The target is a DUF2470 domain-containing protein from Euzebya, possibly a single domain of it.

Target sequence: MGDGRAPAGTLPPMSDYQRAVDHMNADHADALVDIVRHVTGMHVTGVTITSMDDRGFDVEIVDDDTTGTARIPFPDGPIDPSAVRQVMVDMTRRARDEA

Starting nanobody, numbered sequentially along the chain: EVQLVESGGGLVQPGGSLRLSCAASGRTDSIATMAWFRQAPGQEREFVAGIRFDYSALLYADSVRGRFTNSRDNSKNTLYLQMNSLRAEDTAVYYCAAGETRDNRRLKSASYYDYWGQGTLVTVSS

Here is the predicted structure of the unmutated complex.
Amino acid sequence: MGDGRAPAGTLPPMSDYQRAVDHMNADHADALVDIVRHVTGMHVTGVTITSMDDRGFDVEIVDDDTTGTARIPFPDGPIDPSAVRQVMVDMTRRARDEA
Amino acid sequence: EVQLVESGGGLVQPGGSLRLSCAASGRTDSIATMAWFRQAPGQEREFVAGIRFDYSALLYADSVRGRFTNSRDNSKNTLYLQMNSLRAEDTAVYYCAAGETRDNRRLKSASYYDYWGQGTLVTVSS
């Protein structure tokens, strides 16, 4: 019988990170491709974020007849959920300016 | 100079499993990528699975996705290919390749790998 601290929520719900994930995947697929190409140098044609935390995000990637995964760090260390939007904008801008 | 030696090939029934190993030696600190390619008789050498050491990036050909897993041991000198649910069309000589790559955009292209092993034969036959 659980009568005290519940470890199922060992972390707060990830709703703010998950909301950013959903938004980026739905509305900013081209930005994700640009970011991943810039950061990794890999020629990907599609990117989907699968998870995000305070240090970065995991992606599923595609390239013609291959699929794969990668981990993309946020450039300046851990961020809280309120900063995610601006960090993703900055990463996109950097990827496009330096392409 | 880098030397690559594959092992673990053999004869296996359809649905079976094999684990290939690629031991790297020499100046391995300059290696940024490693990959498995395979070549069936009368076919071109084709990309199977690759790993780029930074970003923990893993790529798989669609034909092996979900069945093969590429991994690297803690020493960073050995690449493994775990092959599950093997099919007759997986029959091939499997080659390990390594690159000091200066342009990671071509991980699937054999021409961008600097070092190659001798190959190990995998035969999937009932």

All structures and binding effects here are computed rather than measured, and may be mistaken.

The first design makes three substitutions in the nanobody: Y55F, L58F and R105E. In CDR2, Y55 rests against target V39, T40 and P73, with hydrogen bonds to the backbones of V39 and R71. L58 pairs its backbone with target T69, as R105 in CDR3 does with G41. Predicted binding is stronger, and this design becomes the template for further changes. F55 gives up the bond to V39 but keeps the other contacts, F58 still pairs with T69, and E105 only grazes G41 and H43. The hydroxyl at 55 thus seems dispensable, though no single substitution can be credited.

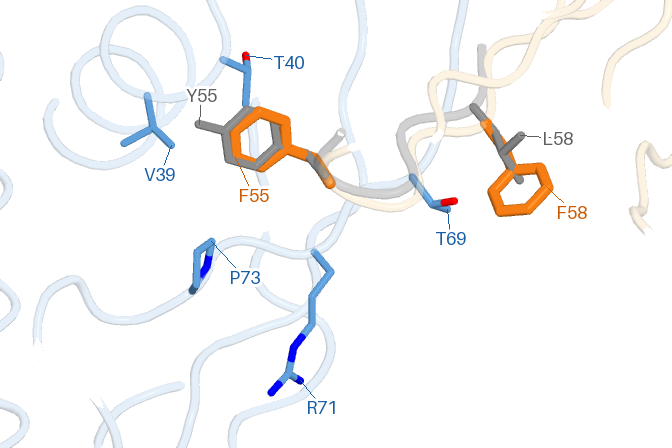
Y55F and L58F near V39, T40, T69, R71 and P73, with old side chains gray, new ones orange and target residues blue. Dashes in these pictures mark polar contacts in a single prediction; only those that persist from model to model count as bonds in the text.

F55W and F58S alter both new phenylalanines, the first lying on target V39, T40 and P73, the second paired with T69. The result is a much poorer predicted binder. S58 keeps its pairing, but W55 loses both P73 and the backbone bond to R71, perhaps because the larger indole fits badly.

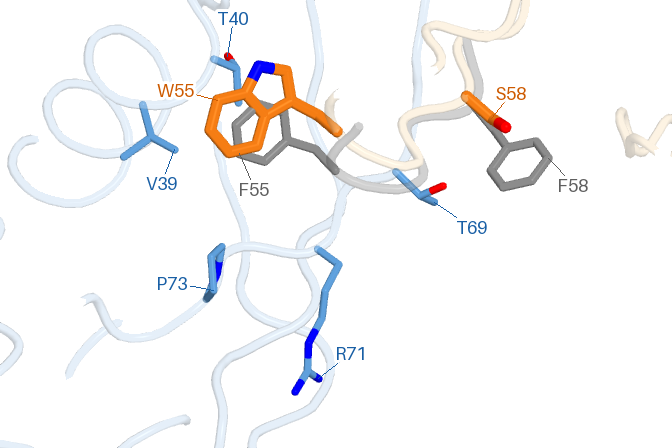
F55W and F58S with target V39, T40, T69, R71 and P73.

F55L and F58I put aliphatic side chains at the same sites, facing the target's V39–T40 helix segment and T69. Predicted binding is weaker. Both backbone bonds survive and binder A57 gains contact with target A70, but L55 misses P73. Aromatic rings often stack well against proline, which leucine may be unable to mimic.

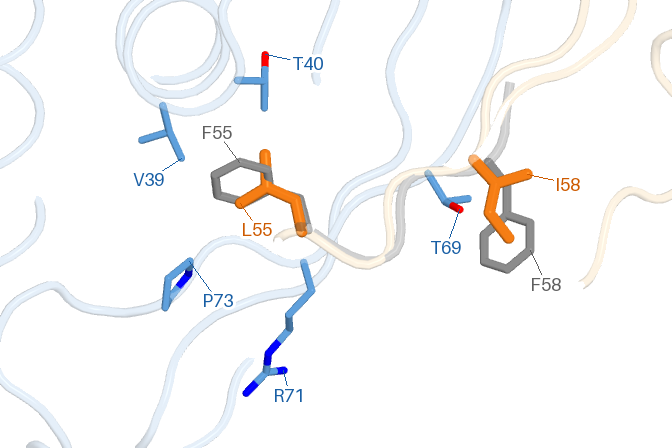
F55L and F58I beside target V39, T40, T69, R71 and P73.

Next come A57D and K108Y. Binder A57 touches target M42, while K108, in CDR3, forms salt bridges with D63 and D65 and leans on T66. Predicted binding is far weaker, and the complex cannot be modelled reliably. Either change could be responsible: one puts a charge beside a methionine, and the other withdraws the partner of an acidic patch.

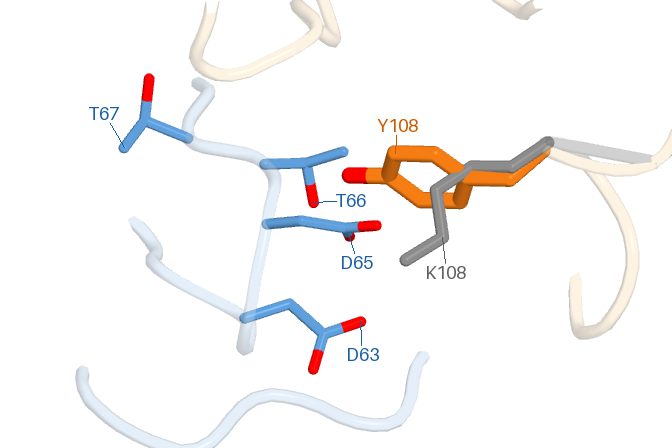
K108Y, overlaid on the template's pose, with target D63, D65, T66 and T67.

L59Y replaces a CDR2 leucine that only brushes target M42, T67 and G68. This design is a much poorer predicted binder. Y59 settles against M42 and binder A57 reaches A70, so the contacts do not explain the loss. The ring may be too bulky here.

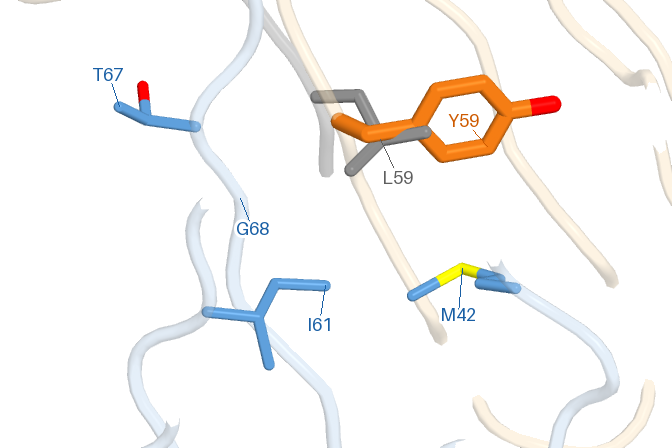
L59Y among target M42, I61, T67 and G68.

F55Y restores tyrosine over target V39, T40 and P73, while S56M lengthens a residue that skims T69 and A70. Predicted binding is weaker. Y55 regains its hydrogen bond to V39, and M56 remains marginal, now also near R71. The methionine may add greasy surface without burying it, but the substitutions are not tested apart.

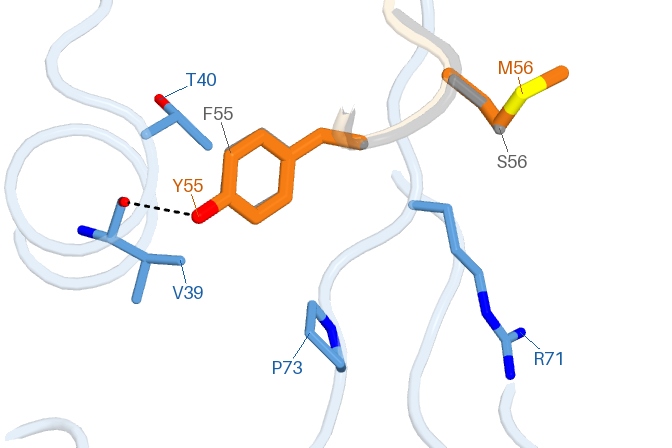
F55Y and S56M near target V39, T40, R71 and P73.

E105N removes the charge from a CDR3 residue in faint contact with target G41 and H43. Predicted binding is essentially unchanged, and the template keeps E105. N105 forms backbone bonds with G41 and H43 and touches M42, while binder A57, L59 and R65 gain contacts along the target strand. Additional contacts need not mean a better design.

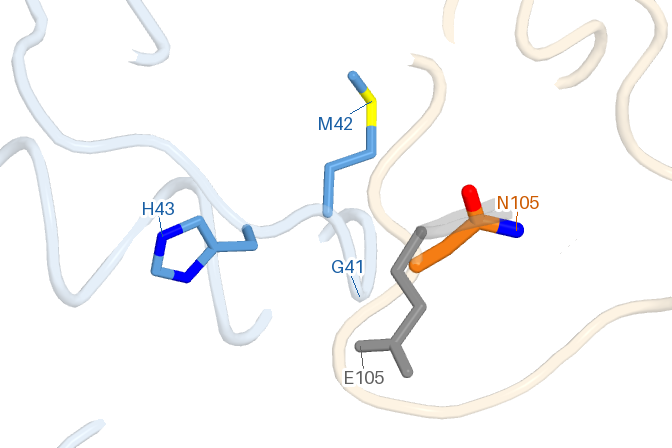
E105N beside target G41, M42 and H43.

F55M exchanges the ring on target V39, T40 and P73 for a flexible chain. Predicted binding is much weaker. M55 retains V39 and T40 but loses P73 and the backbone bond to R71, and a new salt bridge from binder R65 to target E60 does not compensate. As a lone substitution, it suggests that position 55 needs shape as well as hydrophobicity.

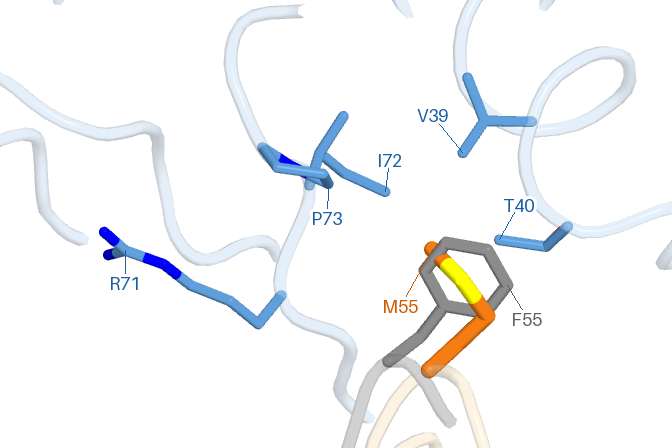
F55M with target V39, T40, R71, I72 and P73.

R102S and N104G shrink two CDR3 residues. R102 has no lasting contact with the target, and N104 lightly touches T40 and M42. The design is a better predicted binder and becomes the template. S102 stays off the interface, G104 skims T40, G41 and M42, and binder A57 adds contact with A70. These small shifts leave the gain unexplained, although glycine may let the loop adopt a more comfortable shape.

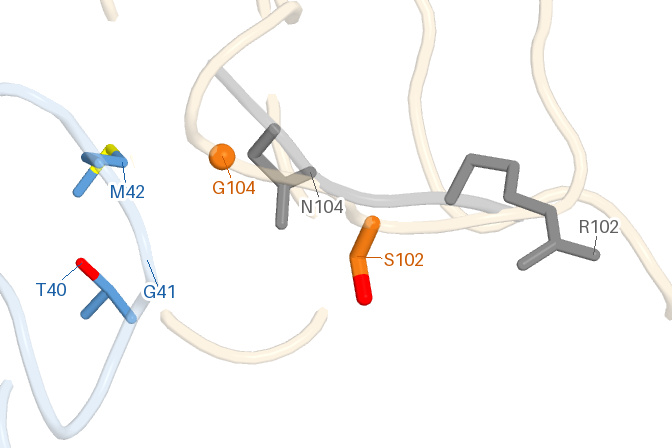
N104G and R102S, shown with target T40, G41 and M42.

R52K, A57Y and L107N follow together. In CDR2, R52 hydrogen-bonds to the backbone of target T40 and lies against M42, and A57 touches M42 and A70. L107, in CDR3, makes no persistent contact. Predicted binding is far weaker. Yet K52 preserves the arginine's contacts, Y57 spreads over T40, M42, I61 and A70, and N107 grazes M42. Crowding by the tyrosine is possible, but the contacts reveal no clear cause.

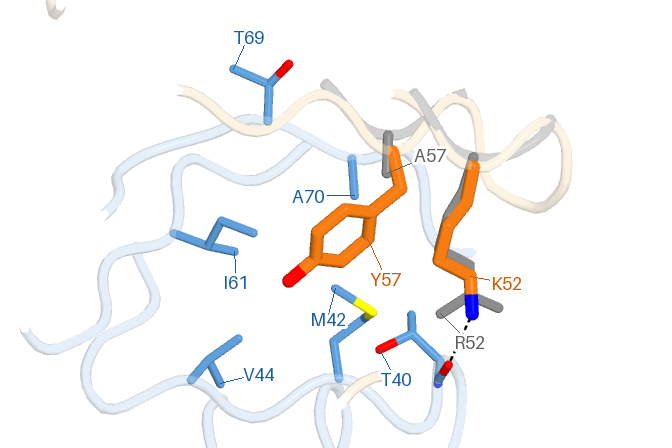
A57Y and R52K among target T40, M42, V44, I61, T69 and A70.

F58V changes the residue paired with target T69, and K108R changes the cation that meets D63 and D65. The pair yields a poorer predicted binder. The backbone bond, the salt bridges and the contact with T66 all persist, so any cause is subtler than a lost interaction.

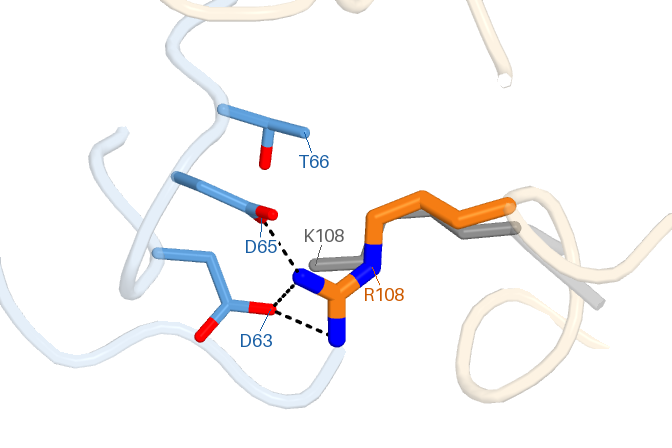
K108R facing target D63, D65 and T66.

R52N shortens the side chain that reaches target T40 and M42, and F58W enlarges the ring at the T69 pairing. Predicted binding is weaker. W58 keeps the backbone bond, while N52 loses steady contact with the target. That loss may matter, though the tryptophan could equally be responsible.

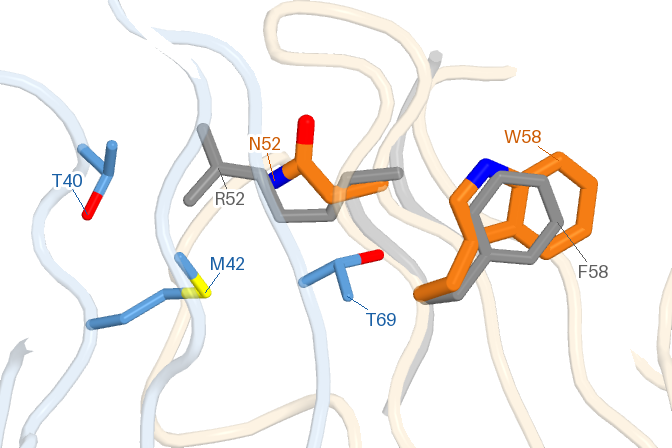
F58W and R52N near target T40, M42 and T69.

F55L now appears alone, replacing the ring that covers target V39, T40 and P73. It gives a poorer predicted binder. As before, leucine keeps V39, T40 and the bond to R71 but not P73, supporting the inference that reaching the proline matters.

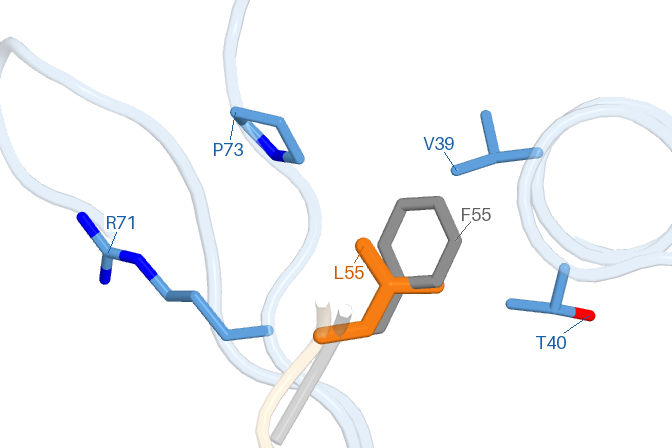
F55L with target V39, T40, R71 and P73.

A57I enlarges the small side chain touching target M42 and A70. Predicted binding is stronger, and isoleucine is carried into the template. I57 lies against T40 and M42, giving up A70. A branched nonpolar group probably fills the space between helix and loop better than a methyl, without the bulk of tyrosine.

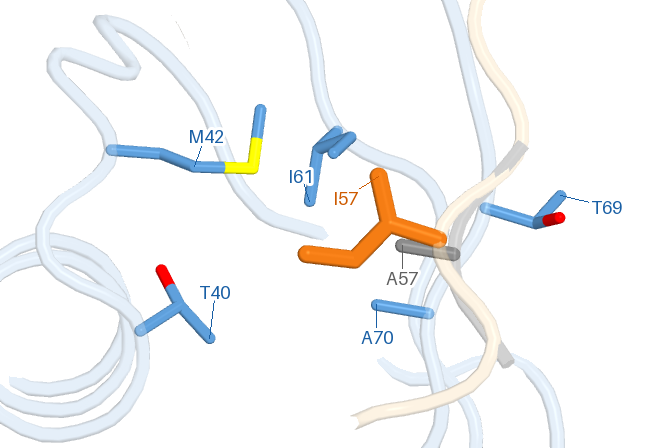
A57I among target T40, M42, I61, T69 and A70.

I57E, L59P and G104S alter three neighbors of target M42. I57 also touches T40, L59 now reaches I61, and G104 makes only glancing contact. The design is a far poorer predicted binder, with no dependable placement on the target. Glutamate brings charge to a nonpolar patch, and proline could distort the backbone pairing on either side of it, but their effects cannot be separated from that of the serine.

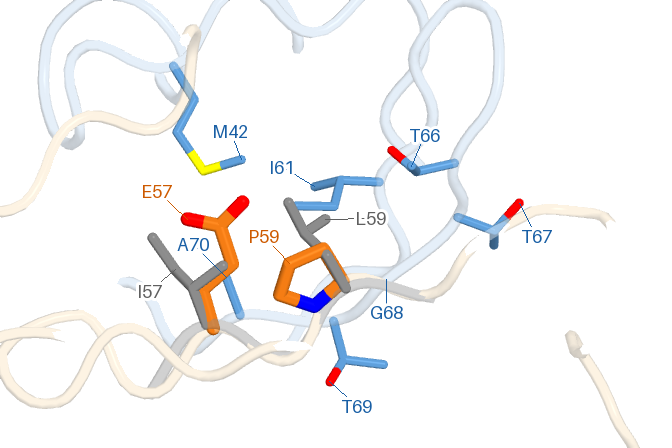
L59P and I57E, overlaid on the template's pose, with target M42, I61 and T66 through A70.

R52M replaces the arginine that touches and hydrogen-bonds to target T40, and F55Y returns a hydroxyl to the ring on V39, T40 and P73. Predicted binding is stronger, and both substitutions are kept. M52 only brushes T40, while Y55 holds the phenylalanine's contacts without bonding to V39. Binder G104 now forms a backbone bond with T40, D62 gains contact with T66, and L59 trades I61 for T66. Removing the arginine may let CDR3 settle closer, though neither substitution is isolated.

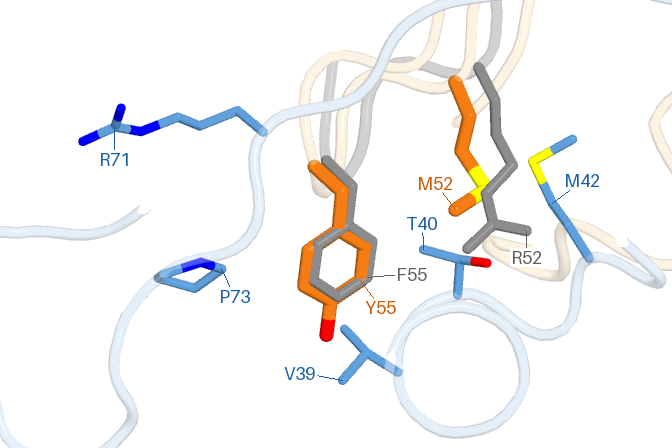
F55Y and R52M beside target V39, T40, M42, R71 and P73.

This design is the best overall, a far better predicted binder than the starting nanobody, with a confidently modelled interface. It carries R52M, A57I, L58F, R102S, N104G and R105E, with position 55 back at tyrosine.

Final sequence: EVQLVESGGGLVQPGGSLRLSCAASGRTDSIATMAWFRQAPGQEREFVAGIMFDYSIFLYADSVRGRFTNSRDNSKNTLYLQMNSLRAEDTAVYYCAAGETSDGERLKSASYYDYWGQGTLVTVSS

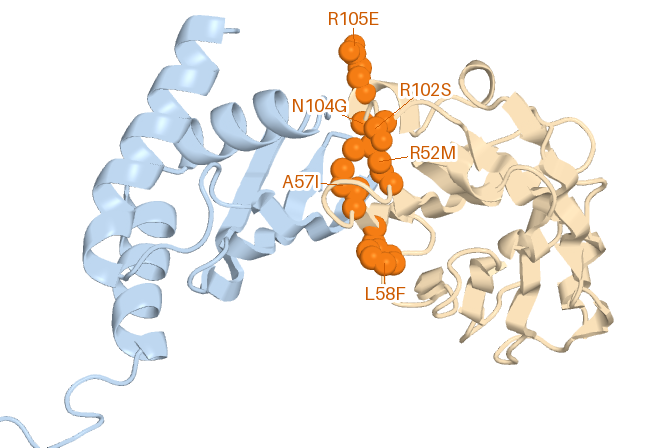
The final complex, with the target pale blue, the binder pale orange and side chains that differ from the start as orange spheres.

The predictions favor a binder that pairs its backbone along the target's exposed strand, with positions 55, 58, 60 and 62 meeting R71, T69, T67 and D65. Position 55 does best with phenylalanine or tyrosine covering V39, T40 and P73, whereas leucine, methionine and a design with tryptophan all lose the proline and fare worse. Around target M42, medium nonpolar side chains are preferred: isoleucine at 57 and leucine at 59. Phenylalanine at 58 and lysine at 108, facing D63 and D65, are worth keeping, although their alternatives appear only in combinations. The best design also has glycine at 104 against T40 and does without arginine at 52, while 105 accepts glutamate or asparagine. The predictions argue against tyrosine at 59 and, less certainly, against an acid or large ring at 57, proline at 59 and loss of the positive charge at 108.